Client: The target is a phage glycosyltransferase from Gammaproteobacteria.

Target sequence: MKISLIVPVFNEEEAVPIFYKAVREFNELKQHEVEIVFINDGSKDATESIINALAVSDPARHTIVIYS

Starting binder: MKKLIEKLVEILLNLIVYILKEILKGKLPKRVRMDQTYDPDTGEVTLKQGEPESEAPGSENYPDGDYVIEIVQTPKSKKGKTRTYTMYLRVVNN

Predicted structure:
Amino acid sequence: MKISLIVPVFNEEEAVPIFYKAVREFNELKQHEVEIVFINDGSKDATESIINALAVSDPARHTIVIYS
Amino acid sequence: MKKLIEKLVEILLNLIVYILKEILKGKLPKRVRMDQTYDPDTGEVTLKQGEPESEAPGSENYPDGDYVIEIVQTPKSKKGKTRTYTMYLRVVNN
């Protein structure tokens, strides 16, 4: 089953890496194809650079960044 | 602030699993809400409810397999701020 997590973010530089790690390490989700879609709502902190780095570093390309 | 974030993520993952289980049962709540209370001095979090609330107001036109997860963190004292987080979950090939 494919699951897309659509996550609006605004100034969440601390939360994004915690969320990403928790989702990818959660055993209940590993049996599914999990896509994470970050929607950047014009963040002013490090949020944009962090979500972009996650998208580049995901070997399955299951992490996407969309600007709103 | 880290304690609030860790609890937020824990509850979010549990809500995702809850939705997946309801899909397997053929029950598909479109909107799920979980309320939390936190201590702004210590960052300790207490759940107001053990199970998610299902709510449909203003969400009647969600596409099939789309769900809204809402988490609200309310401070125990006037020192803190109420925080609201929304995530959308899309399930395909069900």

Consultant: Every structure and binding outcome here is computed, and none is measured.

Client: The first design changes binder Ile5 to Arg, Leu20 to Tyr and Leu89 to Ile. Ile5 rests against target Glu14, Ala15 and Ile18, and both leucines touch target Ile3. What happens?

Consultant: The combination is predicted to be damaging, so the starting binder remains the working design. Arg5 forms a salt bridge with target Glu12, Tyr20 adds target Leu29 and a hydrogen bond to His32, and Ile89 shifts to target Leu5. However, the binder's first helix loses contacts with target Leu5, Phe26 and Glu28. The new polar bonds may not repay the lost packing.

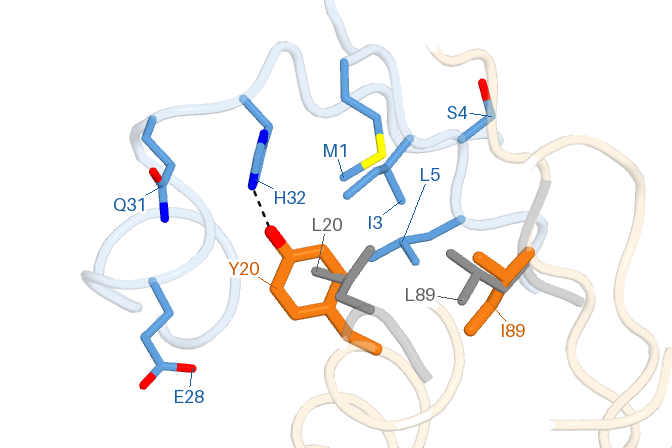
Leu20 to Tyr and Leu89 to Ile near target Ile3, Leu5 and His32, with old side chains gray, new ones orange and target residues blue. These views use one predicted model apiece and draw its polar contacts as dashes; the text counts only contacts that most of the models share.

Client: What about Val92 to Ile? This binder loop residue makes a backbone hydrogen bond with target Lys2.

Consultant: That is predicted to be advantageous, and Ile92 enters the working design. The backbone bond stays, and the residue now also lies against target Lys2. Its extra carbon probably helps it reach the nonpolar stretch of the lysine.

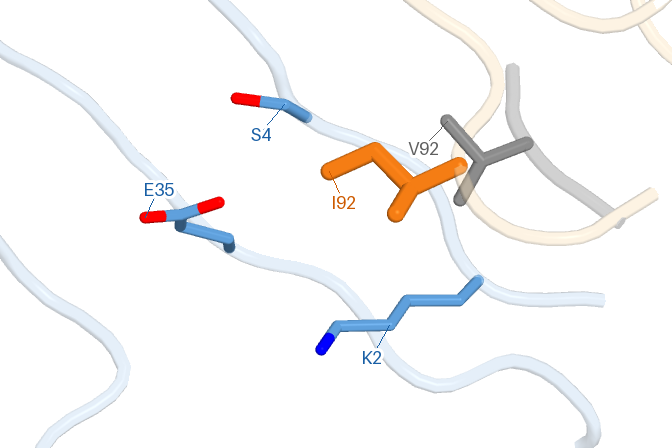
Val92 to Ile beside target Lys2, Ser4 and Glu35.

Client: In the binder's fourth strand, Tyr88 pairs its backbone with target Ile6 and covers Ile6 and Pro8. How does Tyr88 to Trp fare?

Consultant: It comes out as damaging in the prediction. Trp88 keeps the same contacts, while binder Val9 loses target Ile18. The larger ring may shift the binder without gaining a partner.

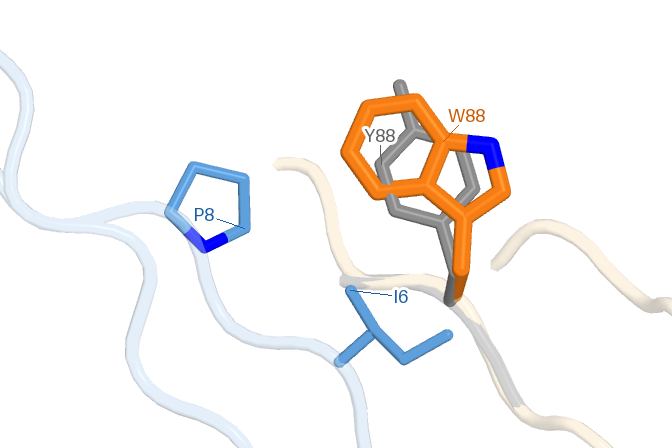
Tyr88 to Trp beside target Ile6 and Pro8.

Client: Next come Leu12 to Phe, Val17 to Gln and Leu20 to Phe in the first helix. Leu12 meets target Phe19, Val17 meets target Phe26 and Glu28, and Leu20 meets target Ile3.

Consultant: Together they are predicted to be severely damaging. The phenylalanines only retain the leucines' partners, Gln17 loses target Glu28, and binder Ile5 loses target Ile18. Added bulk or polarity could seat the helix less well, though no one mutation can be blamed.

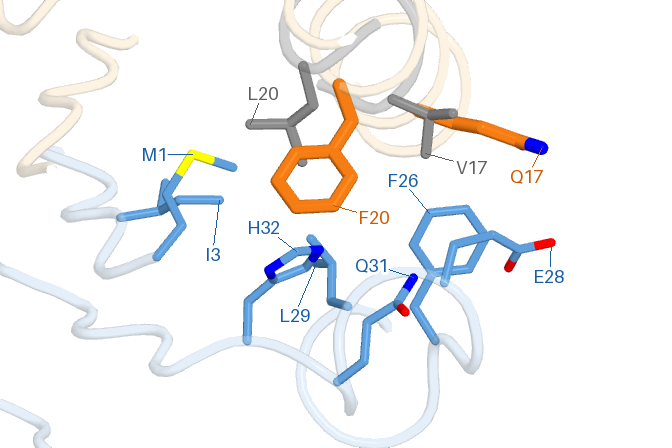
Leu20 to Phe and Val17 to Gln near target Ile3, Phe26 and Glu28.

Client: And Leu13 to Gln alone? Binder Leu13 sits against target Ala22, Val23 and Phe26.

Consultant: The predicted effect is highly damaging. No reliable bound arrangement emerges, so Gln13's contacts are unknown. The likely cause is a polar amide facing a hydrophobic patch that offers little to replace its hydrogen bonds to water.

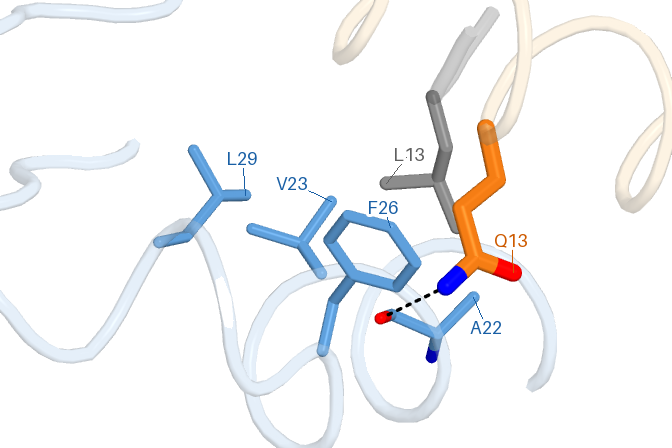
Leu13 to Gln near target Ala22, Val23 and Phe26.

Client: Another design combines Glu6 to Lys, Ile11 to Leu and Tyr88 to Trp. Binder Glu6 grazes target Ile18, Ile11 has no lasting target contact, and Tyr88 covers target Ile6 and Pro8.

Consultant: This set is predicted to be strongly damaging. Lys6 leans on target Ile18, Leu11 stays clear of the target, and Trp88 keeps the tyrosine's contacts, but binder Met87 loses target Phe19. The setback is larger than with Trp88 alone, suggesting that the helix mutations contribute.

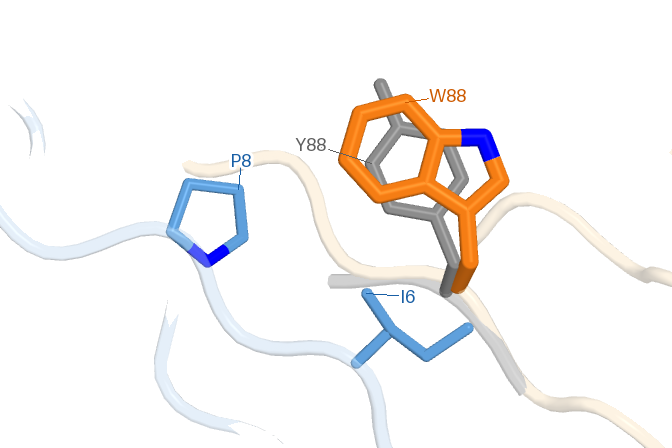
Tyr88 to Trp with target Ile6 and Pro8.

Client: What does Leu89 to Met do? In the working design, this strand residue touches target Ile3 and Leu5.

Consultant: It is predicted to be tolerated, with essentially no change, so Leu89 stays. Methionine reaches the same residues, and its similar size and hydrophobicity plausibly let it do the same job.

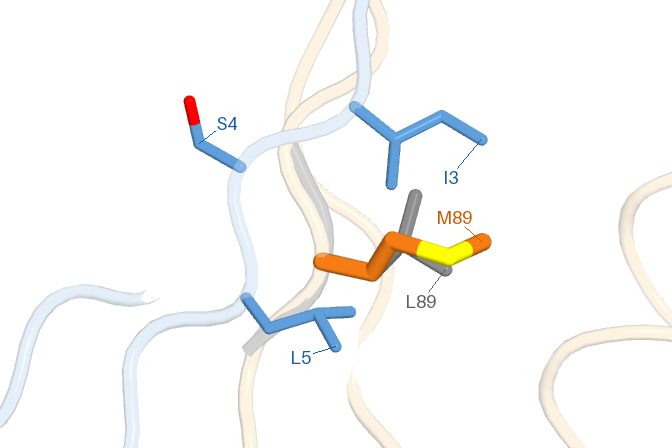
Leu89 to Met beside target Ile3, Ser4 and Leu5.

Client: How about Glu6 to Lys by itself, where the binder's glutamate only brushes target Ile18?

Consultant: A damaging result is predicted. Lys6 also just brushes that residue, so the contacts do not explain it. Reversing the charge might disturb the binder's own helix.

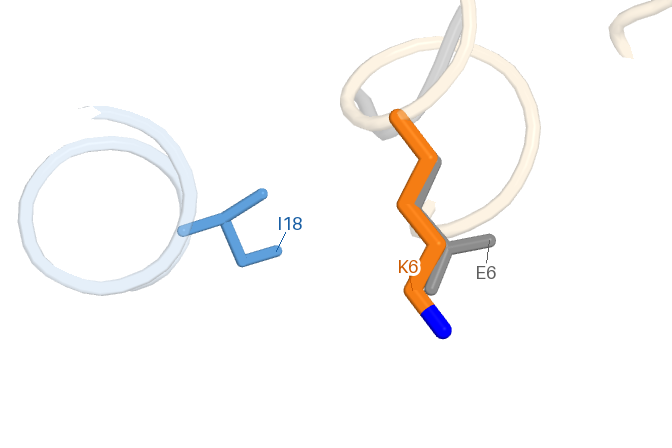
Glu6 to Lys near target Ile18.

Client: Binder Tyr62 lies in a loop, without a consistent target contact. What follows from Tyr62 to Trp?

Consultant: The mutation is predicted to be very damaging. Trp62 finds no steady partner either, yet the first helix's contacts change: Glu6 gains target Ile18, Val17 gains target Leu29, and Ile16 loses target Leu5. This suggests an indirect effect on the binder's fold or placement.

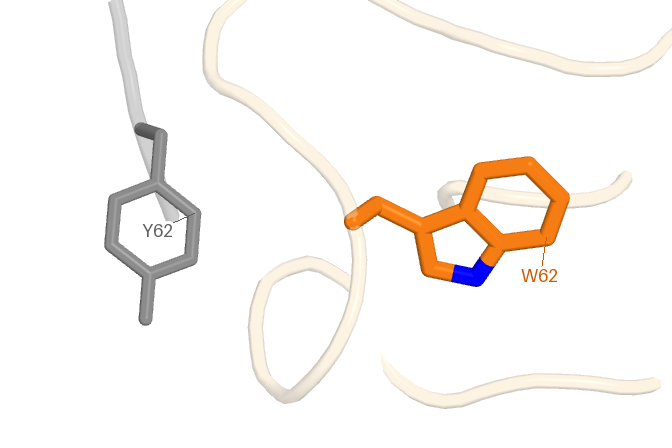
Tyr62 to Trp, with the old binder overlaid on the new pose and no target residue near enough to draw.

Client: Consider binder Met1 to His, Val17 to His and Arg90 to Thr. Met1 skims target Glu14, and Val17 touches target Phe26 and Glu28. Arg90 bonds to the backbone of target Ser4 and rests on Ile6.

Consultant: In the prediction, these are severely damaging. Both histidines keep the earlier contacts, and Thr90 keeps the backbone bond but leaves target Ile6. Although binder Glu6 gains target Ile18, Leu12 loses target Phe19 and Met87 loses target Leu5. Thinner hydrophobic packing is a plausible cause.

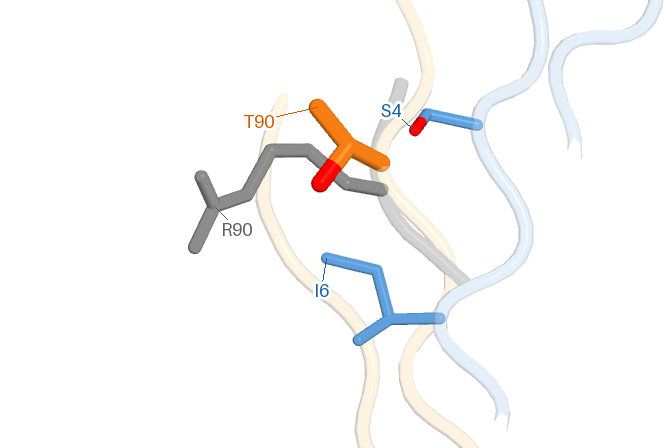
Arg90 to Thr beside target Ser4 and Ile6.

Client: What of Val9 to Ser? This binder helix residue nestles against target Ile18 and Phe19.

Consultant: Serine there is predicted to be damaging. It only grazes target Ile18, Phe19 and Ala22, and binder Met87 also loses Phe19. A small polar side chain probably covers this nonpolar surface poorly.

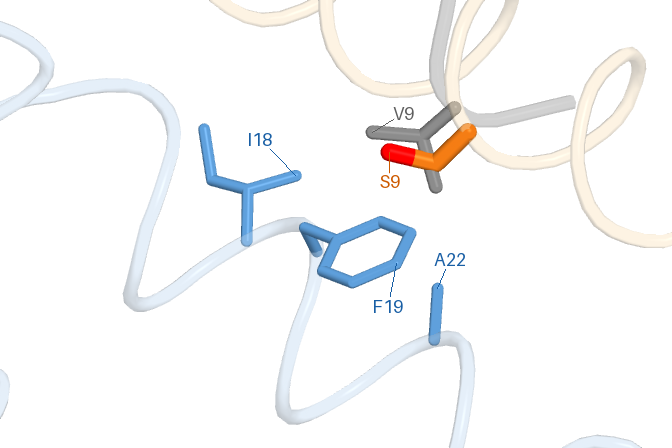
Val9 to Ser near target Ile18, Phe19 and Ala22.

Client: Take Ile5 to Thr, Glu6 to Asp and Tyr85 to Asp. Binder Ile5 contacts target Glu14, Ala15 and Ile18, while Glu6 skims target Ile18 and Tyr85, in the fourth strand, skims target Glu12.

Consultant: That design is predicted to be highly damaging. Asp6 settles against target Ile18, but Thr5 and Asp85 hold no steady contact, and binder Met87 loses target Leu5. Losing isoleucine's hydrophobic surface may matter, as may placing a negative charge near target Glu12.

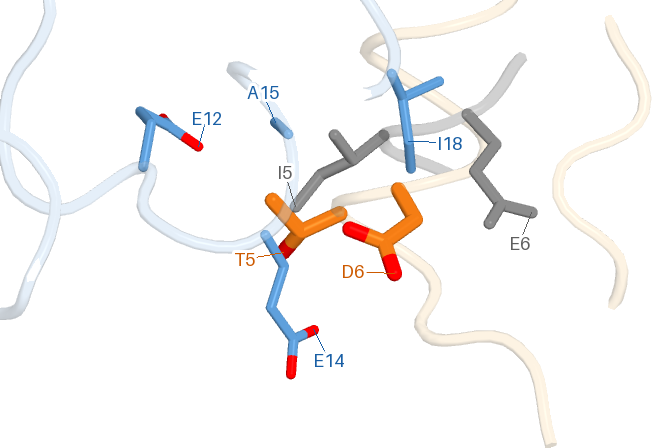
Ile5 to Thr and Glu6 to Asp near target Glu14, Ala15 and Ile18, with the old binder overlaid on the new pose.

Client: How do Leu24 to Lys, Pro75 to Val and Tyr88 to Trp fare? In the first helix, Leu24 touches target Met1. Pro75, in the third strand, has no regular target contact, and Tyr88 covers target Ile6 and Pro8.

Consultant: They are predicted to be strongly advantageous, and all three join the working design. Lys24 and Trp88 keep the old partners, and Val75 stays off the target. Binder Met1 gains target Glu14, and Leu20 gains target Met1 and His32, while Val9 loses target Ile18 and Met87 loses target Val7 and Phe19.

Valine generally suits a strand better than proline, and lysine may suit a partly exposed site, but neither is isolated here. Since Trp88 alone is predicted to be damaging, the gain presumably depends on one or both of its companions.

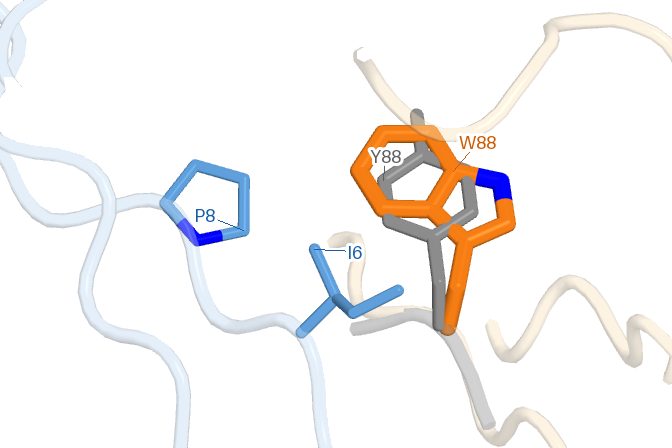
Tyr88 to Trp next to target Ile6 and Pro8.

Client: On that working design, what about Leu13 to Phe, Ile23 to Tyr and Arg90 to His? Leu13 meets target Ala22, Val23 and Phe26, Ile23 in the same helix grazes target Met1, and Arg90 pairs with target Ser4.

Consultant: The predicted outcome is damaging. Phe13 adds target Phe19 and Leu29, Tyr23 rests on target Met1, and His90 adds target Ile6. Despite further gains elsewhere, binder Val9, Ile16 and Leu20 lose target Phe19, Leu5 and His32, respectively. The rings may make their contacts at the expense of the rest of the helix.

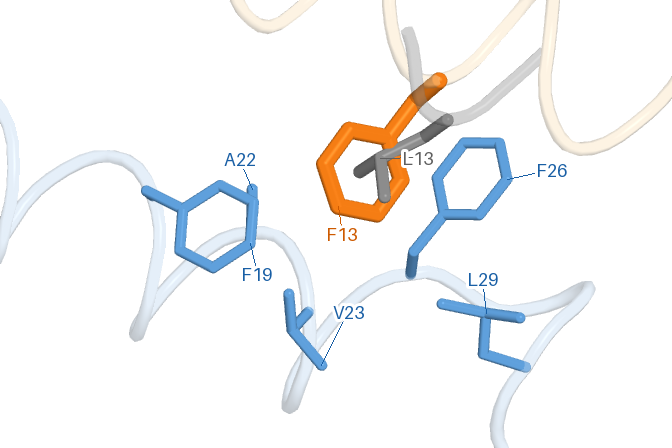
Leu13 to Phe among target Phe19, Ala22, Val23, Phe26 and Leu29.

Client: Then there are binder Lys2 to Met, Leu13 to Ala and Pro57 to Ala. Lys2 brushes target Glu14 and Ile18, Leu13 covers target Ala22, Val23 and Phe26, and Pro57, in a loop, touches target Ile39.

Consultant: These are predicted to be very damaging. Met2 sits more firmly on target Glu14 and Ile18, but Ala13 retains only target Phe26 and Ala57 leaves target Ile39. Binder Met1 and Tyr62 lose contacts too. Alanine is probably too short to fill leucine's place, though the other mutations may share the blame.

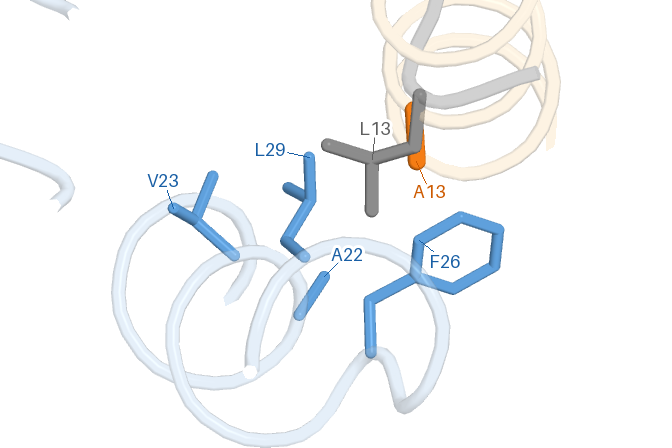
Leu13 to Ala near target Ala22, Val23 and Phe26.

Client: And Leu13 to Phe, Val17 to Asn and Trp88 to Val? Leu13 occupies that same patch, Val17 touches target Phe26 and Glu28, and Trp88 covers target Ile6 and Pro8.

Consultant: The prediction is a severely damaging change. Phe13 and Asn17 keep the earlier partners, but Val88 no longer reaches target Pro8. Binder Lys2 gains a backbone hydrogen bond to target Glu14, while Val9, Ile16 and Leu20 again lose target Phe19, Leu5 and His32. Both Phe13 designs share those losses, which hints that the ring displaces the helix.

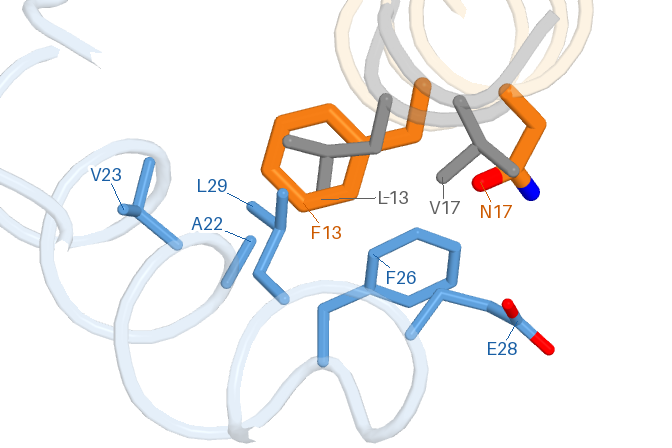
Leu13 to Phe and Val17 to Asn near target Ala22, Val23, Phe26 and Glu28.

Client: Which design is best overall?

Consultant: The one carrying Leu24 to Lys, Pro75 to Val, Tyr88 to Trp and Val92 to Ile, a set predicted to be strongly advantageous over the start.

Final binder: MKKLIEKLVEILLNLIVYILKEIKKGKLPKRVRMDQTYDPDTGEVTLKQGEPESEAPGSENYPDGDYVIEIVQTVKSKKGKTRTYTMWLRVINN

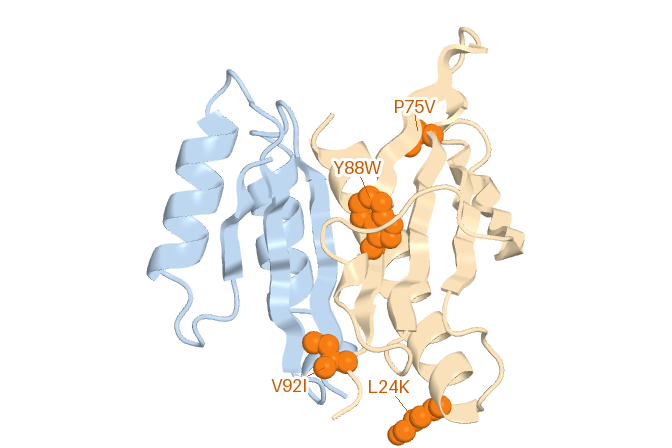
The final complex, with the target pale blue, the binder pale orange and side chains that differ from the start as orange spheres.

Client: So what does this target want from a binder?

Consultant: The predictions favor a paired strand beside a hydrophobic helix face. Binder positions 88, 90 and 92 make backbone hydrogen bonds with target Ile6, Ser4 and Lys2. An aromatic residue at 88 reaches target Pro8, leucine or methionine suits 89, and isoleucine is preferred to valine at 92.

On the helix, they favor medium-sized aliphatic side chains: Ile5 against target Ala15 and Ile18, Val9 and Leu12 against target Phe19, and Leu13 against target Ala22, Val23 and Phe26. Binder Ile16, Val17 and Leu20 extend that face over target Leu5, Phe26 and Ile3. Lys24, Val75 and Trp88 are supported only as a group.

The predictions argue against polar replacements at binder positions 9 and 13, lysine at 6 and tryptophan at 62. Less certainly, because those mutations come in combinations, they disfavor polar residues at 5 and 17 and aromatic rings along the helix face, even where these add contacts.